# Reading an antibody interface with Contactin-1

The target was a fibronectin type-III domain of human Contactin-1.

Target sequence: APTEVGVKVLSSSEISVHWEHVLEKIVESYQIRYWAAHDKEEAANRVQVTSQEYSARLENLLPDTQYFIEVGACNSAGCGPPSDMIEAFTKKAPPS

Starting antibody Fv: VH: QVQLVQSGAEVKKPGASVKVSCKASGYTSTSYLINWMRQAPGQGLEWMGWIITDSDSTTYADKFQGRVTFTLDTSISTAYMELSRLRSDDTAVYYCARRSQRRRGLDYWGQGTLVTVSS VL: DVVMTQSPLSLPVTLGQPASISCRSSQSLDYSYGSNSLHWYLQKPGQSPQLLIYLASKRASGVPDRFSGSGSGTDFTLKISRVEAEDVGVYYCMQTRGSTVTFGQGTKLEIK

The predicted pose of the binder on its target:
Amino acid sequence: APTEVGVKVLSSSEISVHWEHVLEKIVESYQIRYWAAHDKEEAANRVQVTSQEYSARLENLLPDTQYFIEVGACNSAGCGPPSDMIEAFTKKAPPS
Amino acid sequence: QVQLVQSGAEVKKPGASVKVSCKASGYTSTSYLINWMRQAPGQGLEWMGWIITDSDSTTYADKFQGRVTFTLDTSISTAYMELSRLRSDDTAVYYCARRSQRRRGLDYWGQGTLVTVSS
Amino acid sequence: DVVMTQSPLSLPVTLGQPASISCRSSQSLDYSYGSNSLHWYLQKPGQSPQLLIYLASKRASGVPDRFSGSGSGTDFTLKISRVEAEDVGVYYCMQTRGSTVTFGQGTKLEIK
């Protein structure tokens, strides 16, 4: 599983996720699963990036909202066990 | 070596406000939540809410909404809890604690601040 | 809000014997891969609470292996395999599902 998973909250709608690579030749991509805490985990959104990436940007997020994030290492046979789940909170939106 | 050090005990009259500080030292992490709890004499722990250290976003427990304010002074690594319109049943030990993003447990606690509200 | 119910509320135990504390939530605390938003704390007499178990079953740093956590869904258990004098205090479960936090009522562990 990917290690040293961290987040940086960029705005009311974006979170950056970063991790350390899994040092195995069979890793072809990373899948980031994320969902709002008020949603069911089954409705998780997914972002896939190539095995060369150390980070991903999660976009179009709800403001002032708790998100859970997991990172998995994947290949053509599927994804391995995900990282420990990490939480992040988007910033409040500016007043309208 | 993370430590949370709270301000000293306070004695207040009903109707007053109190502001408790929570100074953090030994930070090695970039983002976490400072939670505030209280414990009335002989009673259990009661969550009051939190403030997020990298965005200043706050969440207040319904019971305290409108009476409590959490703030941060990041220049001195200090969080504050201010409770207004104090009543005698606000007498309690007030705690700050850190909640990390990975573990979500409260892994470091302040020593507690006794606030006594009496006429 | 998620209601957390502990049992028993008072737990007298003979030194060296096992102890078990139950915590039940009004809503499921489950996540994928066995991650559960349930944590256990010990508050020793005159001290701040300290984290014992996080995510239902993981021991915090420095916590002896005689402490173990288990459970899923709405039912969770803290076990102490052999109670020692230093284990005296009040034990709390705590949920962190979603945007609120709820503690159980506490279980006071005393040596008989």

Every structure and outcome here reflects a computed picture of the complex, with nothing measured at the bench.

## The heavy-chain loops

The first variant combined H:D54L and H:R99N (chains are numbered sequentially; H: and L: mark heavy and light, and target residues are unprefixed). It was predicted to bind far worse than the starting design, the initial reference. H:Asp54 had only grazed Val9 and Lys91, but H:Arg99 had formed a salt bridge with Glu87. Losing that charge pair seemed the likelier cause, though no reliable pose emerged.

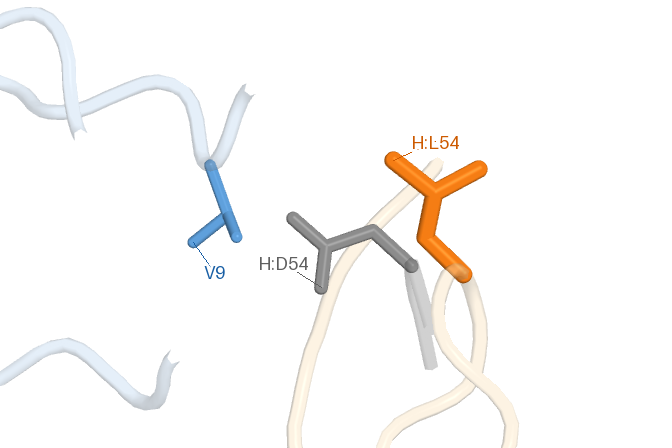
H:D54L overlaid on the earlier pose near Val9, with the old side chain gray, the new one orange and the target blue. Here and below, any dashes link polar atoms that lie close in one sampled model; the text counts only contacts that most of the models share.

With H:S55K and H:T58I, predicted affinity fell sharply. H:Ser55 had rested against Lys91, and H:Thr58 had brushed Lys92. A new lysine might have been repelled there, but the variant could not be placed with confidence.

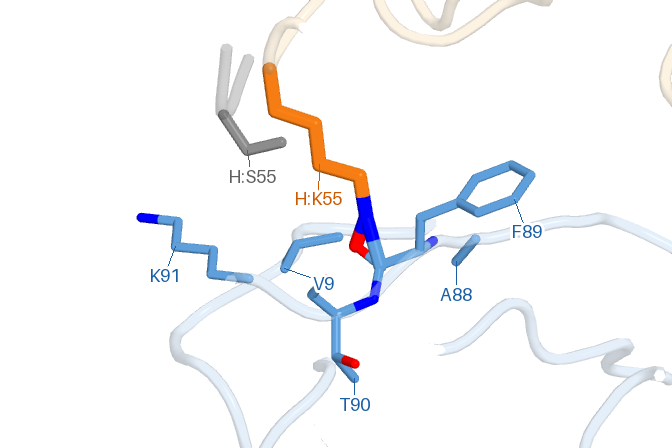
H:S55K with Val9, Ala88, Phe89, Thr90 and Lys91.

The pair H:S57D and H:R104F was predicted to bind better and became the reference. H:Asp57 traded serine's hydrogen bond to Asp64 for one to the Lys92 backbone. H:Phe104 kept arginine's contacts with Phe68 and Glu87 and added Met85, plausibly suiting that largely nonpolar patch. The pose shifted, bonding H:Asp54 to the Val9 backbone and the H:Thr58 backbone to Lys92. Neither edit could be credited alone.

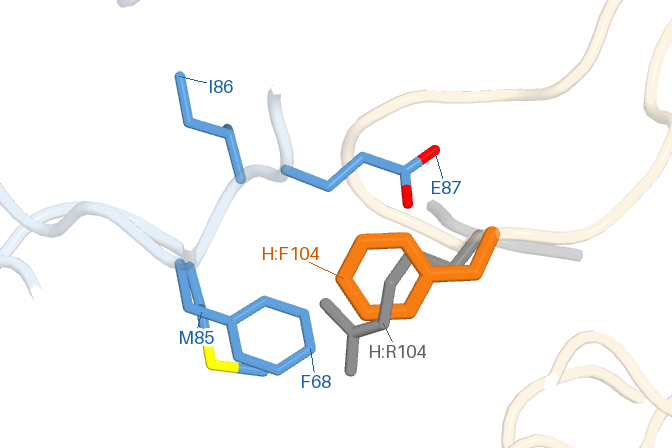
H:R104F with Phe68, Met85, Ile86 and Glu87.

## CDR-L1, CDR-L3 and the Glu87 strand

Together, L:Y31R and L:G98R were expected to reduce affinity greatly. L:Tyr31 had lain against Ala37, with L:Gly98 just reaching Gln66 and Phe89. Long, charged side chains may have fitted poorly there, although no dependable structure showed how.

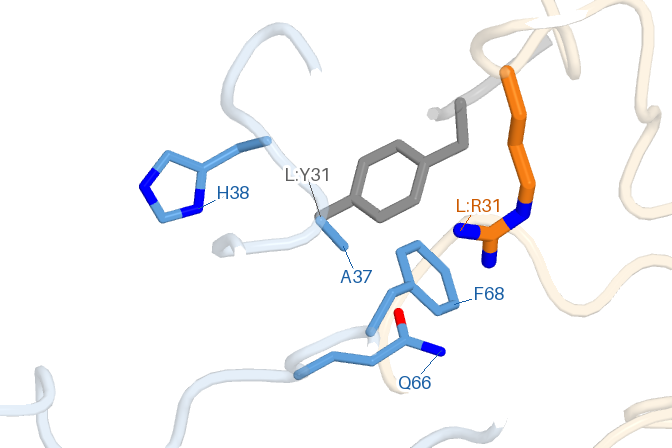
L:Y31R overlaid on the earlier pose, with Ala37, His38, Gln66 and Phe68.

Pairing H:Q101L with L:G98R also lowered predicted affinity steeply, leaving the pose uncertain. H:Gln101 had bonded to the Glu87 backbone through both its main chain and its side chain. Leucine cannot supply the side-chain bond, but the arginine shared with the previous variant was also suspect.

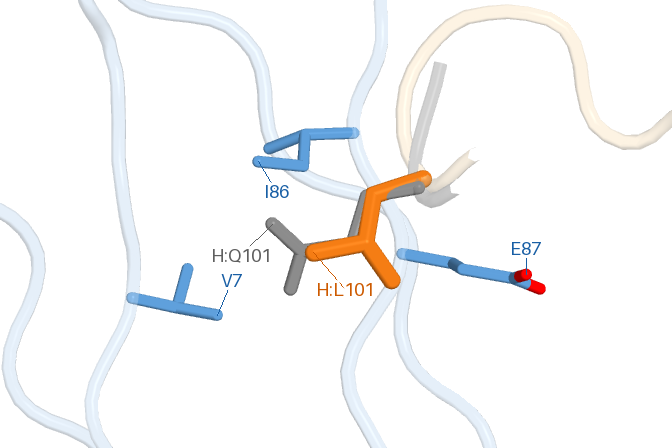
H:Q101L with Val7, Ile86 and Glu87.

The single edit L:Y33K raised predicted affinity and was carried forward. Lysine preserved tyrosine's packing against Trp35 and Glu41, reached Met85, and formed salt bridges with Glu41 and Glu70. These acidic partners apparently outweighed the like charge of nearby Arg33. L:Tyr31 also gained a hydrogen bond to Gln66.

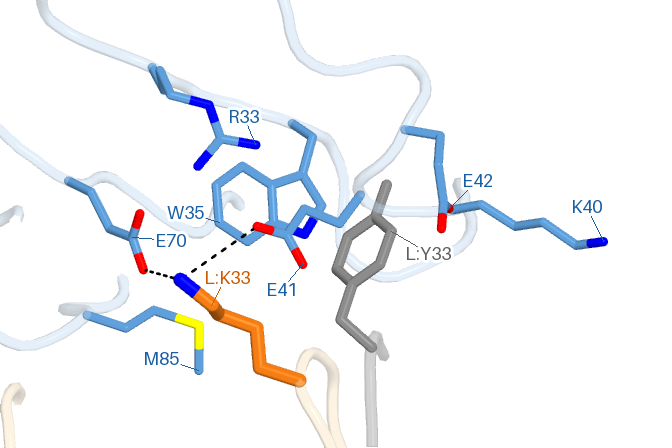
L:Y33K with Arg33, Trp35, Lys40, Glu41, Glu42, Glu70 and Met85.

## The heavy chain along Glu87 to Lys92

A variant carrying H:L33F and H:D57K was predicted to bind far worse. H:Phe33 kept Phe89 and added Glu87, while H:Lys57 exchanged the contacts with Lys91 and Lys92 for a salt bridge to Asp64. H:Thr58 let go of Lys92, and H:Asp54 lost a salt bridge to Lys8. The new contacts seemingly could not repay those losses.

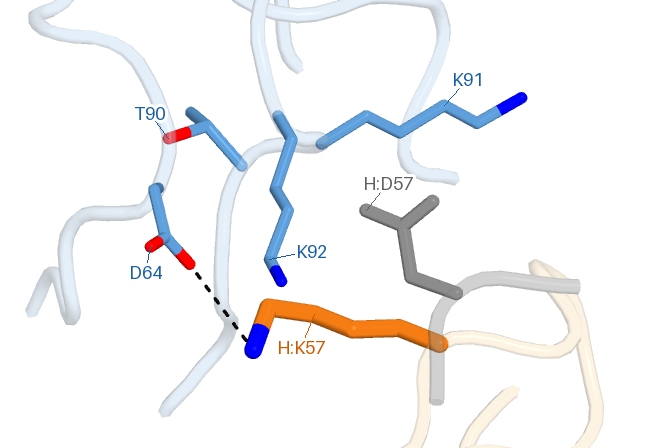
H:D57K with Asp64, Thr90, Lys91 and Lys92.

Next, H:S29L and H:Q101Y brought a large fall in predicted affinity. Leucine gave up H:Ser29's hydrogen bond to His18 and found no lasting partner. H:Tyr101 retained the main-chain pairing with Glu87 but lost the side-chain bond. Contacts with Lys8, Gln66 and Trp35 broke elsewhere, so the cause could not be localized.

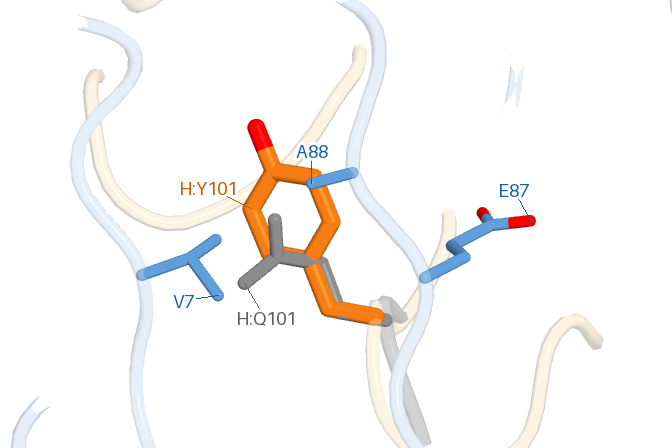
H:Q101Y with Val7, Glu87 and Ala88.

## The light chain near Glu41 and Phe89

The reversion L:K33Y, combined with L:G98R, was predicted to bind worse. Tyrosine still touched Glu41 but could not replace the salt bridges to Glu41 and Glu70. L:Arg98 offered little in return, only skimming His38 and Gln66.

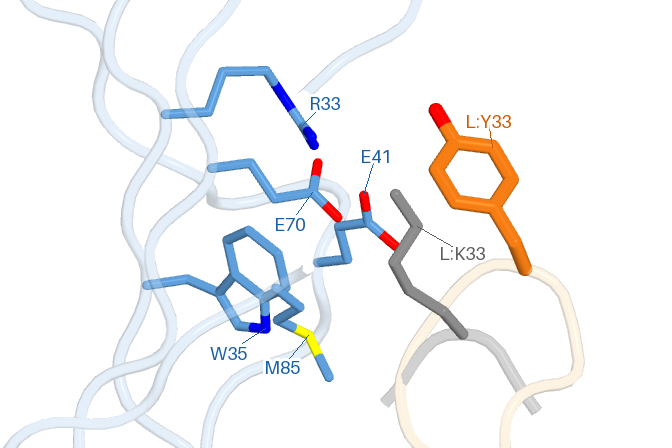
L:K33Y with Arg33, Trp35, Glu41, Glu70 and Met85.

On its own, L:S99T left predicted affinity about level, and the reference stood. Threonine, with its extra methyl group, turned a glancing contact with Phe89 into real packing. H:Arg99 also met that ring and H:Thr59 bonded to Lys92, yet these gains brought no clear benefit.

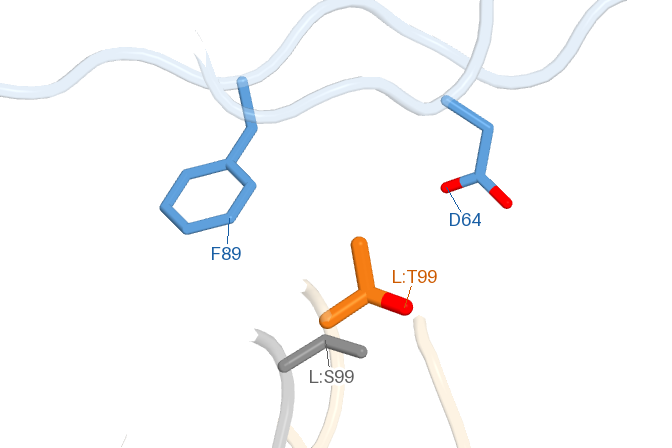
L:S99T with Asp64 and Phe89.

## CDR-H2 and CDR-L1

The set H:W50V, H:D54I, H:Q101H and L:Y31W was expected to reduce affinity severely. It shrank the tryptophan lying on Phe89, removed the carboxylate serving Lys8 and Val9, and replaced side chains bonded to Glu87 and Gln66. Without a trustworthy pose, these effects could not be separated.

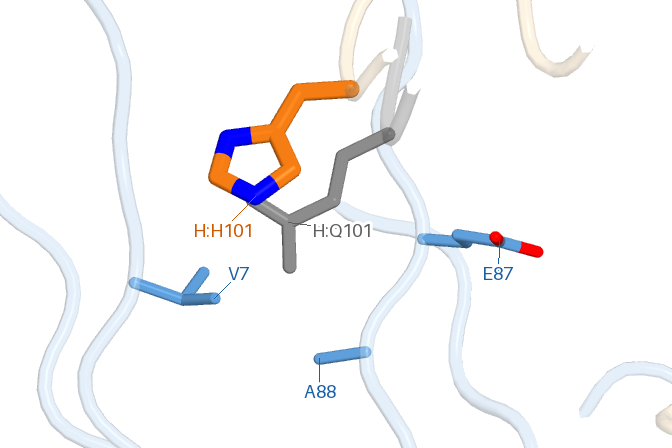
H:Q101H overlaid on the earlier pose, with Val7, Glu87 and Ala88.

H:D54W alone was predicted to bind far worse. Tryptophan leaned on Val9 but surrendered the Lys8 salt bridge and the hydrogen bond to the Val9 backbone. This edge of the site appeared to favor a small polar acceptor over hydrophobic bulk.

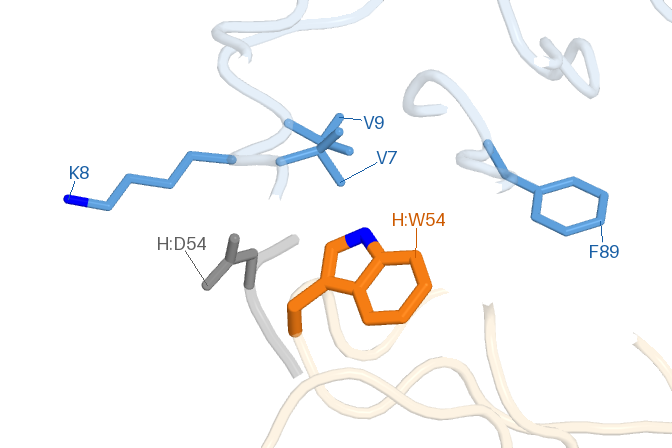
H:D54W with Val7, Lys8, Val9 and Phe89.

With H:S29T, H:D54I, L:Y31D and L:S32Y together, predicted affinity dropped steeply and no convincing pose remained. The H:Asp54 carboxylate was again missing, and the serine bonded to His18 was altered. The light-chain edits put charge and bulk where the reference had packed against Phe68 and Trp35. Any of these could have contributed.

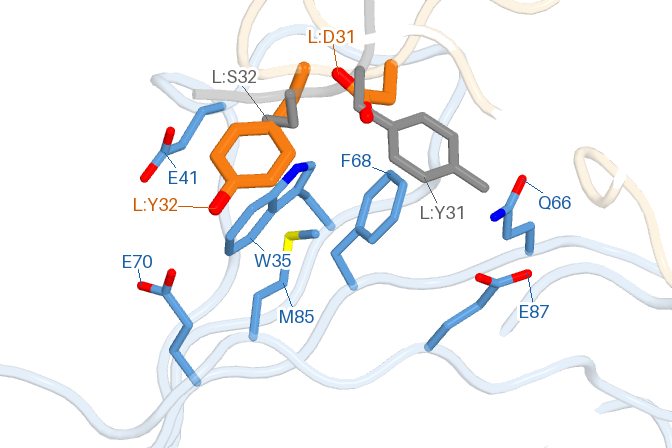
L:S32Y and L:Y31D with Trp35, Glu41, Gln66, Phe68, Glu70, Met85 and Glu87.

L:K33I was expected to reduce affinity. Isoleucine made a main-chain hydrogen bond to Glu41 but lost lysine's salt bridges and its packing against Trp35 and Met85. As with tyrosine, this suggested that a long, positively charged side chain suited the position better.

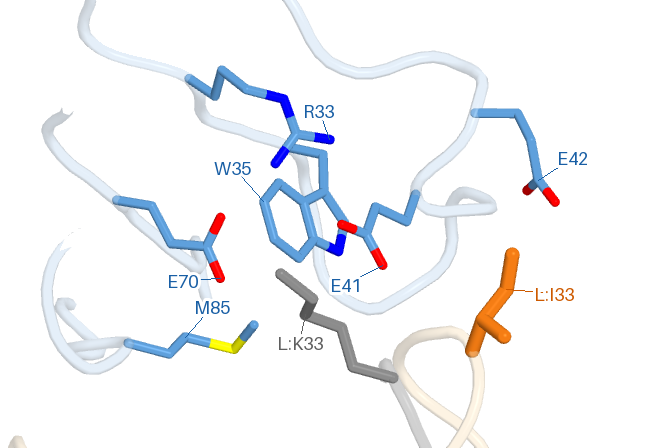
L:K33I with Arg33, Trp35, Glu41, Glu42, Glu70 and Met85.

## Around Phe68 and Glu87

Combining H:Q101N with L:Y31V raised predicted affinity and gave a new reference. H:Asn101 kept the main-chain pairing with Glu87 without glutamine's side-chain bond, so that bond was evidently dispensable. L:Val31 gave up Gln66, stayed on Phe68, added Met85 and bonded to Trp35 through its backbone. Nearby, L:Arg97 reached the Ala37 backbone. The H:Asp54 salt bridge to Lys8 disappeared here too, so its loss alone was unlikely to explain the earlier setbacks. Neither edit was tested separately.

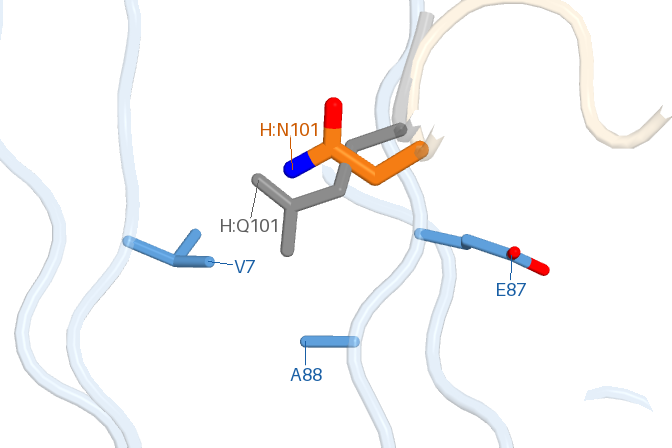
H:Q101N with Val7, Glu87 and Ala88.

L:R97L was predicted to bind better and was kept. It exchanged the hydrogen bond to Ala37 for packing against Phe68. Covering an aromatic ring with leucine was probably worth more than a polar bond from a flexible arginine.

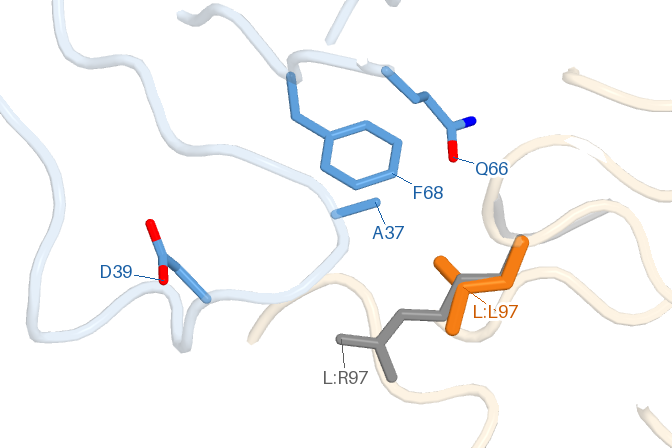
L:R97L with Ala37, Asp39, Gln66 and Phe68.

## The rim of the site

H:S100D made essentially no difference to predicted affinity and was not retained. Serine and aspartate both made only marginal contact with Glu87, perhaps too little for the added charge to matter.

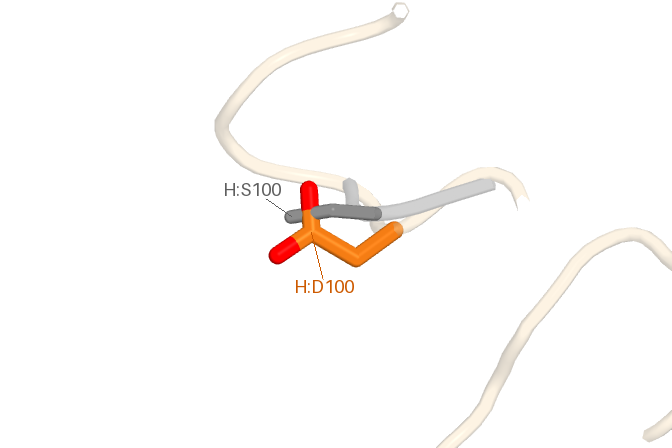
H:S100D, with no target residue close enough to draw.

The combination of H:S55T, H:R103L, L:G34S and L:S99T was expected to enhance affinity and was adopted. H:Thr55 added Val9 to the existing Lys91 contact, and L:Thr99 settled against Phe89. The other two positions made no persistent target contact before or after. Elsewhere, H:Thr59 bonded to Lys92 and the L:Thr96 backbone to Gln66. L:S99T had been neutral in an earlier background, and no single edit could claim this gain.

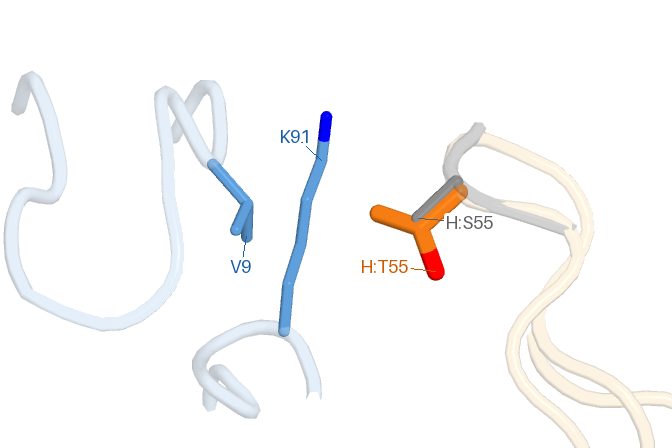
H:S55T with Val9 and Lys91.

## The whole interface

That last variant was the best overall, with a confidently modelled interface, and was predicted to bind far better than the start. It carried H:S55T, H:S57D, H:Q101N, H:R103L and H:R104F, along with L:Y31V, L:Y33K, L:G34S, L:R97L and L:S99T.

Final sequence: VH: QVQLVQSGAEVKKPGASVKVSCKASGYTSTSYLINWMRQAPGQGLEWMGWIITDTDDTTYADKFQGRVTFTLDTSISTAYMELSRLRSDDTAVYYCARRSNRLFGLDYWGQGTLVTVSS VL: DVVMTQSPLSLPVTLGQPASISCRSSQSLDVSKSSNSLHWYLQKPGQSPQLLIYLASKRASGVPDRFSGSGSGTDFTLKISRVEAEDVGVYYCMQTLGTTVTFGQGTKLEIK

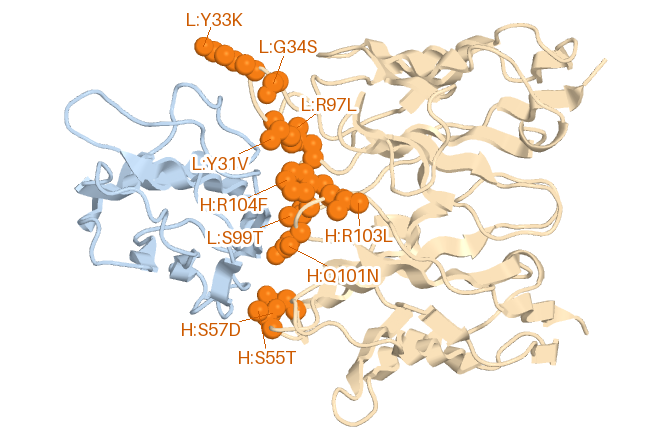
The final complex, with the target pale blue, the binder pale orange and side chains changed from the start as orange spheres.

The predictions favored nonpolar cover for two target rings. Phe89 was met by H:Leu33, H:Trp50, H:Ile52 and L:Thr99, and Phe68 by H:Phe104, L:Val31 and L:Leu97. Glu87 took a salt bridge from H:Arg99 and a main-chain bond from H:Asn101, a position where every favored design had an amide side chain.

Around this core, the predictions preferred small polar or acidic residues toward Val9, Lys91 and Lys92, namely H:Asp54, H:Thr55 and H:Asp57. Near Glu41 they preferred L:Lys33 to tyrosine or isoleucine, although the final model showed only its backbone bond to that residue.

The computed results argued most directly against hydrophobic bulk in place of H:Asp54. They also cautioned against removing H:Arg99, adding lysine beside Lys91, or replacing L:Gly98 with arginine, though those edits were only tried in combination with others.